# Reading a nanobody interface on the IRS2 PTB domain

The target was the IRS-type PTB domain of human insulin receptor substrate 2: YREVWQVNLKPKGLGQSKNLTGVYRLCLSARTIGFVKLNCEQPSVTLQLMNIRRCGHSDSFFFIEVGRSAVTGPGELWMQADDSVVAQNIHETILEAMKALKELF

The starting binder was a nanobody with this sequence: EVQLLESGGGEVQPGGSLRLSCAASGFTFSKYNMSWYRQAPGKQREWVSIIFDDGDTVYAESVKGRFTISRDNAKNTLYLQMSSLRAEDTAVYYCARDDGVINIETKIGTPAYWGQGTLVTVKP

Predicted structure:
Amino acid sequence: YREVWQVNLKPKGLGQSKNLTGVYRLCLSARTIGFVKLNCEQPSVTLQLMNIRRCGHSDSFFFIEVGRSAVTGPGELWMQADDSVVAQNIHETILEAMKALKELF
Amino acid sequence: EVQLLESGGGEVQPGGSLRLSCAASGFTFSKYNMSWYRQAPGKQREWVSIIFDDGDTVYAESVKGRFTISRDNAKNTLYLQMSSLRAEDTAVYYCARDDGVINIETKIGTPAYWGQGTLVTVKP
Repeated sequence: YREVWQVNLKPKGLGQSKNLTGVYRLCLSARTIGFVKLNCEQPSVTLQLMNIRRCGHSDSFFFIEVGRSAVTGPGELWMQADDSVVAQNIHETILEAMKALKELF
Repeated sequence: EVQLLESGGGEVQPGGSLRLSCAASGFTFSKYNMSWYRQAPGKQREWVSIIFDDGDTVYAESVKGRFTISRDNAKNTLYLQMSSLRAEDTAVYYCARDDGVINIETKIGTPAYWGQGTLVTVKP
């Protein structure tokens, strides 16, 4: 992975509908983000960066919206980072990865 | 460099129709969400509609059922078909490239790239 963060997925949007709640490692690769439970080796879900529609952060929260081609189907994931600095770092890093991937293909 | 050029604005009677166009260049158009905003005199710029790269569309409540956003990826062009126009639709309309940044509370994008705008006037 290029980057790994610890996040707390909230029971909202896809967190609720797909039972993706609680503490995860958010793992960034060149083309994907994966959500991995702390005691697991395999991701609970892997999302293609190309399927992320939009993202944002406020305070310690990070938000993504994925499109209809995502493995989860369309929806939103809400997650809390340790603090606002980490949430901003997640947001900026994922945006840069999304832009880089759009420019390659 | 990213360029967005709107056209198709003009004067129209209430109940009339107009079609706005936005010619895009300097980026891979098909890979970006595209949006329309508008700004009435003395008011803040407001979001009108977005079309995602997968073709899904979302509209502001004030224009649902009257406006249709569309895109032609082969021509690098974004469109806004406006129908049943009202005096409150009078504004400068802006084309914007959505870079995937959103205000988390409003769920409205914060585009970095804008066109110059095209004026739509609906006569009283």

Residues are numbered sequentially along each chain, without an antibody numbering scheme. All structures and changes in binding described here were computed, and none was measured.

The site spanned strands and a neighbouring helix of the target. The strands presented the basic pair Arg53 and Arg54, the backbone of Cys55, the aromatic Phe63 and Trp78, and the acidic Glu65 and Glu76, with Arg68 in a loop nearby. The helix supplied His91, Leu95, Met98 and Lys102, with Phe105 just beyond it. Of the nanobody's binding loops, CDR1 lay at the end of the helix, CDR2 faced the arginines, and CDR3 reached both strands and helix.

Each mutant was made from, and compared with, the best design up to that point, called the baseline.

## CDR2 and the charged face of the target

The first mutant carried Val58→Arg in CDR2, where the valine had no consistent contact with the target. Predicted affinity rose. The arginine formed a salt bridge with target Glu65, although it also came near the positive charges of target Arg53 and Arg54. The longer side chain probably gained more from reaching the acid than it lost to repulsion. Arg58 became part of the baseline.

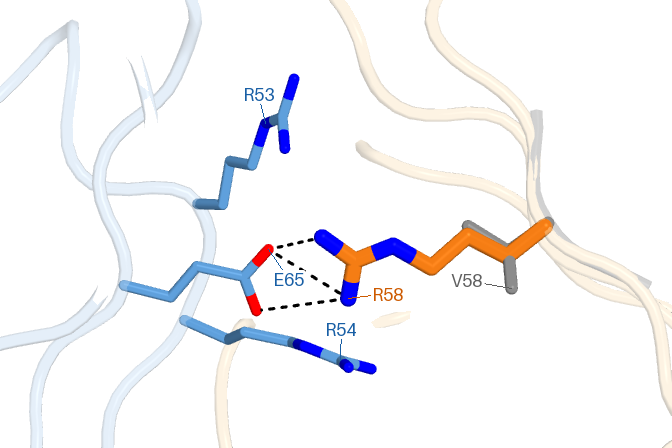
Val58→Arg is shown beside target Arg53, Arg54 and Glu65, with the old side chain in gray, the new one in orange and target residues in blue. Here and below, any dashes link polar atoms that lie close in one sampled model; the text follows the consensus of the predictions, so the two can differ.

Asp54→Gln replaced a CDR2 residue that made a salt bridge with target Arg53 and hydrogen bonds with target Arg68. This mutant ranked far lower. The glutamine only grazed target Asn51, Gly67, Arg68 and Ser69, and binder Asp56 no longer rested against target Arg53. A short, negatively charged side chain seemed to suit this basic patch in a way that a longer, neutral amide could not match.

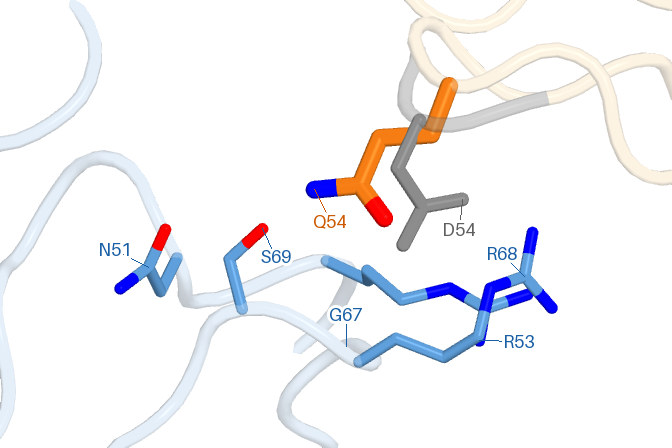
Asp54→Gln is shown with target Asn51, Arg53, Gly67, Arg68 and Ser69.

## CDR1 and CDR3 beside the helix

Lys31→Glu + Asp99→Arg reversed two binder charges. Lys31 in CDR1 had lain against target Lys102 and Phe105, while Asp99 in CDR3 had just brushed target Leu95. Predicted affinity fell sharply. The nanobody could not be placed reliably on the target, so no contacts were available to explain the loss, and neither edit could be blamed individually.

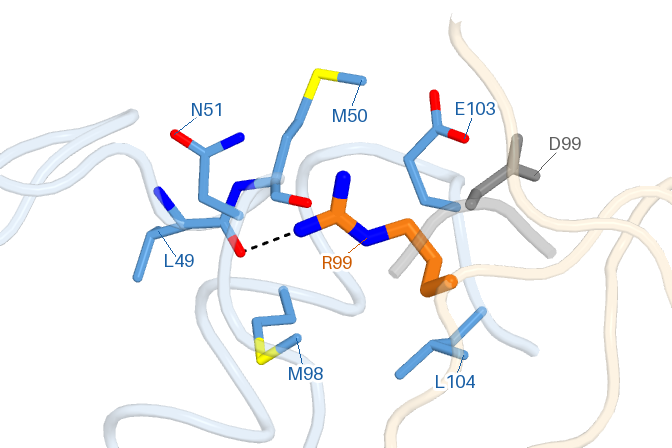
Asp99→Arg is shown with the old binder superimposed on the mutant's pose, near target residues including Met50, Met98 and Glu103.

## Binder position 52 and the arginine pair

In Lys31→Leu + Phe52→Tyr, the lysine beside target Lys102 and Phe105 changed along with a CDR2 ring that lay against target Arg53 and Arg54. The mutant was expected to be a weaker binder than the baseline. Leu31 kept both of the lysine's partners, but Tyr52 retained only Arg53, and binder Lys107 lost contact with target Phe63. These shifts suggested a disturbance on the strands, though this mutant alone could not separate the two edits.

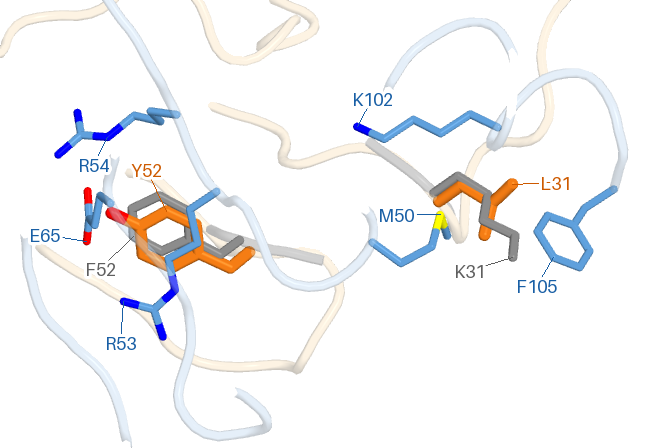
Lys31→Leu + Phe52→Tyr is shown with target residues including Arg53, Arg54, Lys102 and Phe105.

Phe52→Ser exchanged the ring on those two target arginines for a small polar group. Predicted affinity was much lower, and no dependable arrangement of the complex emerged. Aromatic rings offer a broad surface to arginine's flat, charged end and to its aliphatic stem, and serine probably could not replace that support.

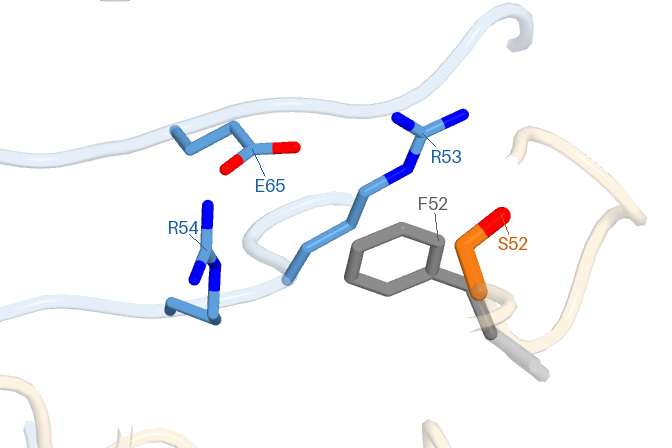
Phe52→Ser is shown with target Arg53, Arg54 and Glu65.

With Phe52→Val, a branched hydrophobic side chain took the ring's place beside target Arg53 and Arg54. The edit was predicted to destabilize the complex severely, and the binder's position was again uncertain. Hydrophobic character alone was apparently insufficient, which pointed to the ring's size or flatness.

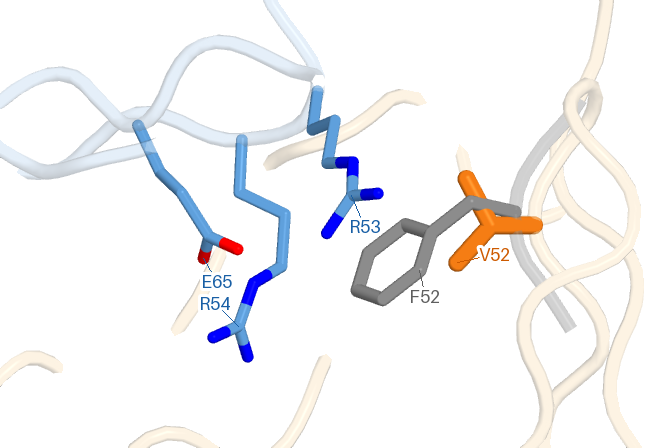
Phe52→Val is shown with target Arg53, Arg54 and Glu65.

Phe52→Tyr, now on its own, added a hydroxyl to the ring that contacted the arginine pair. It ranked far below the baseline. Without a trustworthy structure the cause remained unclear, but an aromatic ring was evidently no guarantee in this background. The same edit had cost less alongside Leu31, suggesting that the leucine had cushioned it.

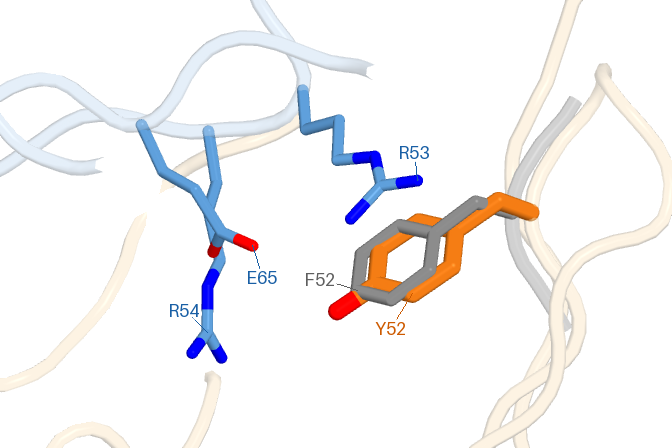
Phe52→Tyr is shown with target Arg53, Arg54 and Glu65.

## CDR3 between strand and helix

Phe52→Tyr + Gly100→Asn combined that ring edit with one in CDR3, where Gly100 had made a backbone-to-backbone hydrogen bond with target Cys55. Predicted affinity fell, though less than with Tyr52 alone. The tyrosine lay against both target arginines and hydrogen-bonded to target Arg54 and Glu65, while binder Arg58 lost its salt bridge to that glutamate. Asn100 kept the Cys55 bond, touched target Met98, and hydrogen-bonded to target Lys102 and the backbone of Arg53. These additions may have offset part of the tyrosine's cost. The baseline still carried only Val58→Arg.

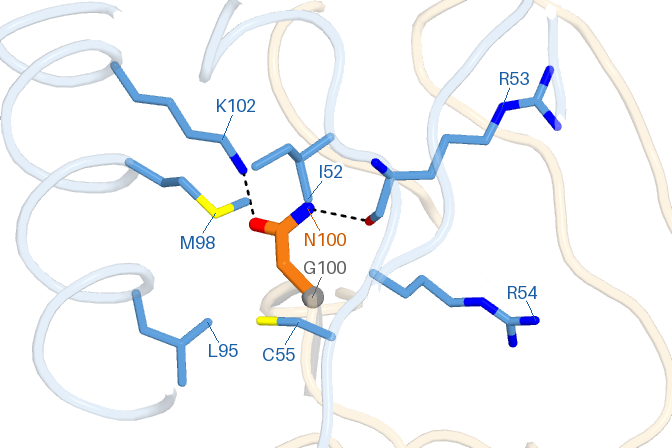
Gly100→Asn is shown among target residues including Arg53, Cys55, Met98 and Lys102.

Gly100→Asp put an acid where the glycine had offered only its backbone bond to target Cys55. This mutant ranked higher. Asp100 preserved that bond, settled against target Met98 and formed a salt bridge with target Lys102. Elsewhere, binder Asp54 gained packing against target Arg68, and binder Ile104 against target Gly56. The likely benefit was that one residue now engaged both strand and helix. Asp100 joined Arg58 in the baseline.

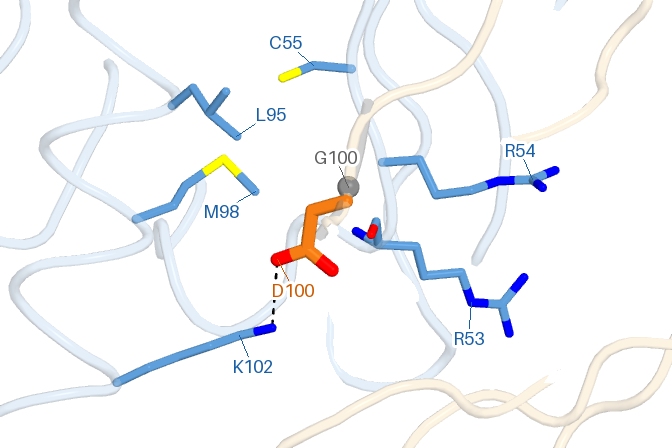
Gly100→Asp is shown among target residues including Cys55, Met98 and Lys102.

Asp100→Asn + Val101→Ser removed the charge paired with target Lys102 and replaced a CDR3 valine that touched target Leu95. Predicted affinity was essentially unchanged. Asn100 held on to target Cys55 and Met98 and made hydrogen bonds to target Lys102 and the Arg53 backbone. Ser101 still touched Leu95 and added a hydrogen bond to target His91. The new polar contacts may have balanced the loss of the salt bridge and of some packing on the strands. Neither edit was kept.

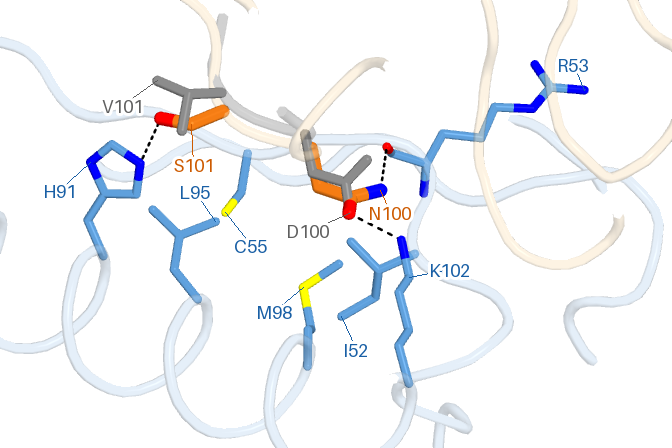
Asp100→Asn + Val101→Ser is shown with target residues including His91, Leu95, Met98 and Lys102.

## Across the site, from helix end to strand edge

Lys31→Leu + Ile102→Val altered two binder loops. In this baseline, Lys31 hydrogen-bonded with target Lys102 and Phe105 and leaned on the latter. Binder Ile102 in CDR3 touched target Arg54, Cys55 and Phe63, and paired its backbone with that of Cys55. Together the edits were predicted to stabilize the complex.

Leu31 lay against target Lys102 and Phe105 and kept a hydrogen bond from its own backbone to that lysine, while binder Val102 reproduced the isoleucine's contacts. Replacing a positive charge beside a target lysine with a hydrophobic group plausibly helped, but neither edit was tested alone. Both entered the baseline.

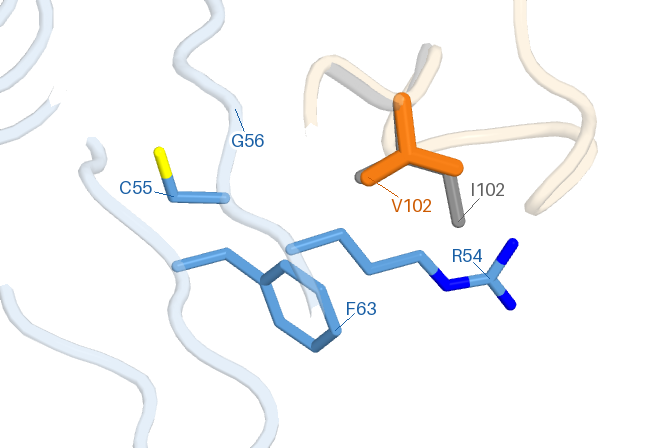
Ile102→Val is shown with target Arg54, Cys55, Gly56 and Phe63.

Phe52→Tyr was then made on this baseline, in which the phenylalanine still rested on target Arg53 and Arg54. The mutant ranked about level with the baseline. Tyr52 kept both contacts and hydrogen-bonded to target Glu65. New salt bridges joined binder Arg58 to target Glu76 and binder Asp98 to target Arg54. The edits accumulated in CDR1 and CDR3 may have let the interface accommodate the hydroxyl, but with no predicted gain, Phe52 stayed.

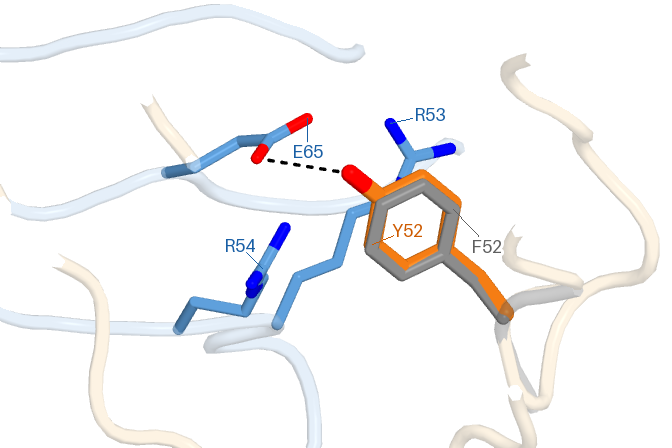
Phe52→Tyr is shown beside target Arg53, Arg54 and Glu65.

Asp100→Asn, by itself, neutralized the residue that contacted target Cys55, Met98 and Lys102. Predicted affinity held roughly steady. Asparagine kept those partners, with a hydrogen bond to Lys102 in place of the salt bridge, and also bonded to the backbone of target Arg53. The advantage over glycine therefore seemed to come from a small polar side chain reaching the helix, with no strict need for a charge. Asp100 remained in the baseline.

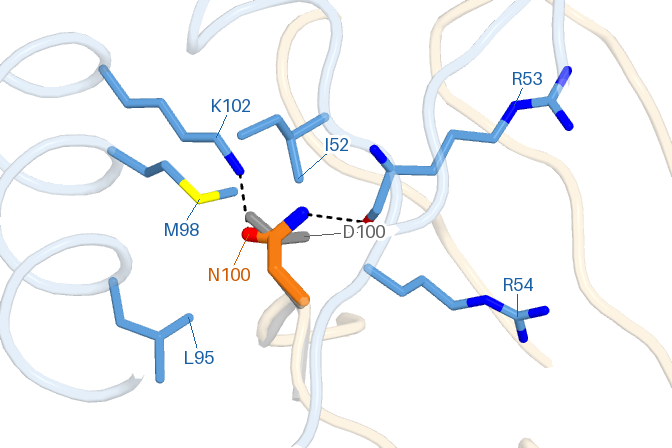
Asp100→Asn is shown among target residues including Arg53, Met98 and Lys102.

Val102→Pro changed the binder residue that sat against target Arg54, Cys55 and Phe63 and shared a backbone hydrogen bond with Cys55. The mutant was expected to be a far weaker binder. Proline made only a glancing contact with target His57. Binder Asp100 also lost target Cys55 and Met98, meeting His91 and Leu95 instead. Proline has no backbone NH to donate and restricts the chain's shape, so it probably pulled CDR3 out of its pairing with the strand. The edit was not kept.

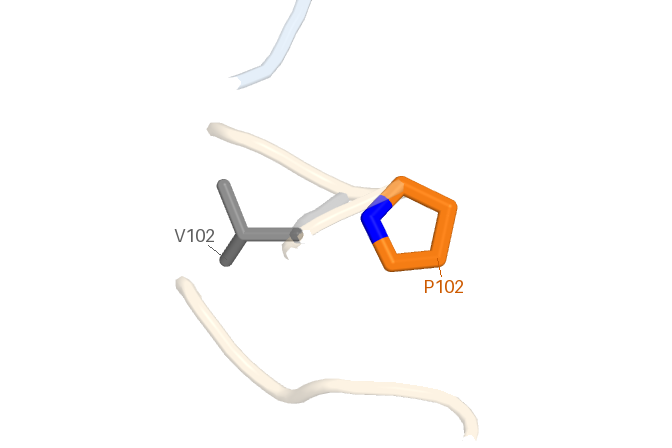
Val102→Pro is shown with the old binder superimposed on the mutant's pose.

## The interface as a whole

The highest-ranked design carried Lys31→Leu + Val58→Arg + Gly100→Asp + Ile102→Val. Its predicted affinity was far higher than that of the starting nanobody, and its interface was modelled with confidence.

Its sequence was: EVQLLESGGGEVQPGGSLRLSCAASGFTFSLYNMSWYRQAPGKQREWVSIIFDDGDTRYAESVKGRFTISRDNAKNTLYLQMSSLRAEDTAVYYCARDDDVVNIETKIGTPAYWGQGTLVTVKP

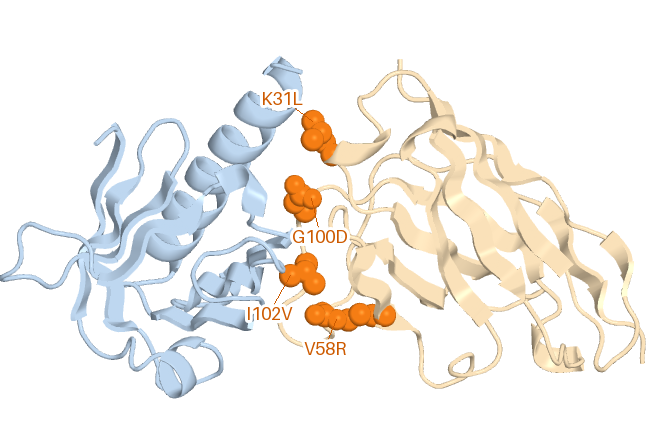
The whole final complex is shown with the target in pale blue, the binder in pale orange and the side chains that differ from the start as orange spheres.

The predictions favored a CDR3 whose backbone paired with target Cys55 through binder positions 100 and 102. Position 100 did best with aspartate or asparagine reaching target Met98 and Lys102, and binder position 102 suited a branched hydrophobic residue such as valine or isoleucine. Binder Ile104 and Lys107 covered target Phe63 and Trp78, though neither was varied.

In CDR2, the predictions favored phenylalanine at 52 against the target's arginine pair, aspartate at 54 facing target Arg53 and Arg68, and arginine at 58 reaching target Glu65. In CDR1, leucine at 31 fitted against target Lys102 and Phe105, although its gain was shared with the Val102 edit.

The changes to avoid, by the same predictions, were proline at binder position 102, small side chains at 52, glutamine in place of the acid at 54, and the combined charge reversal at 31 and 99. Tyrosine at 52 ranged from very costly to neutral depending on the rest of the binder, and never ranked above phenylalanine.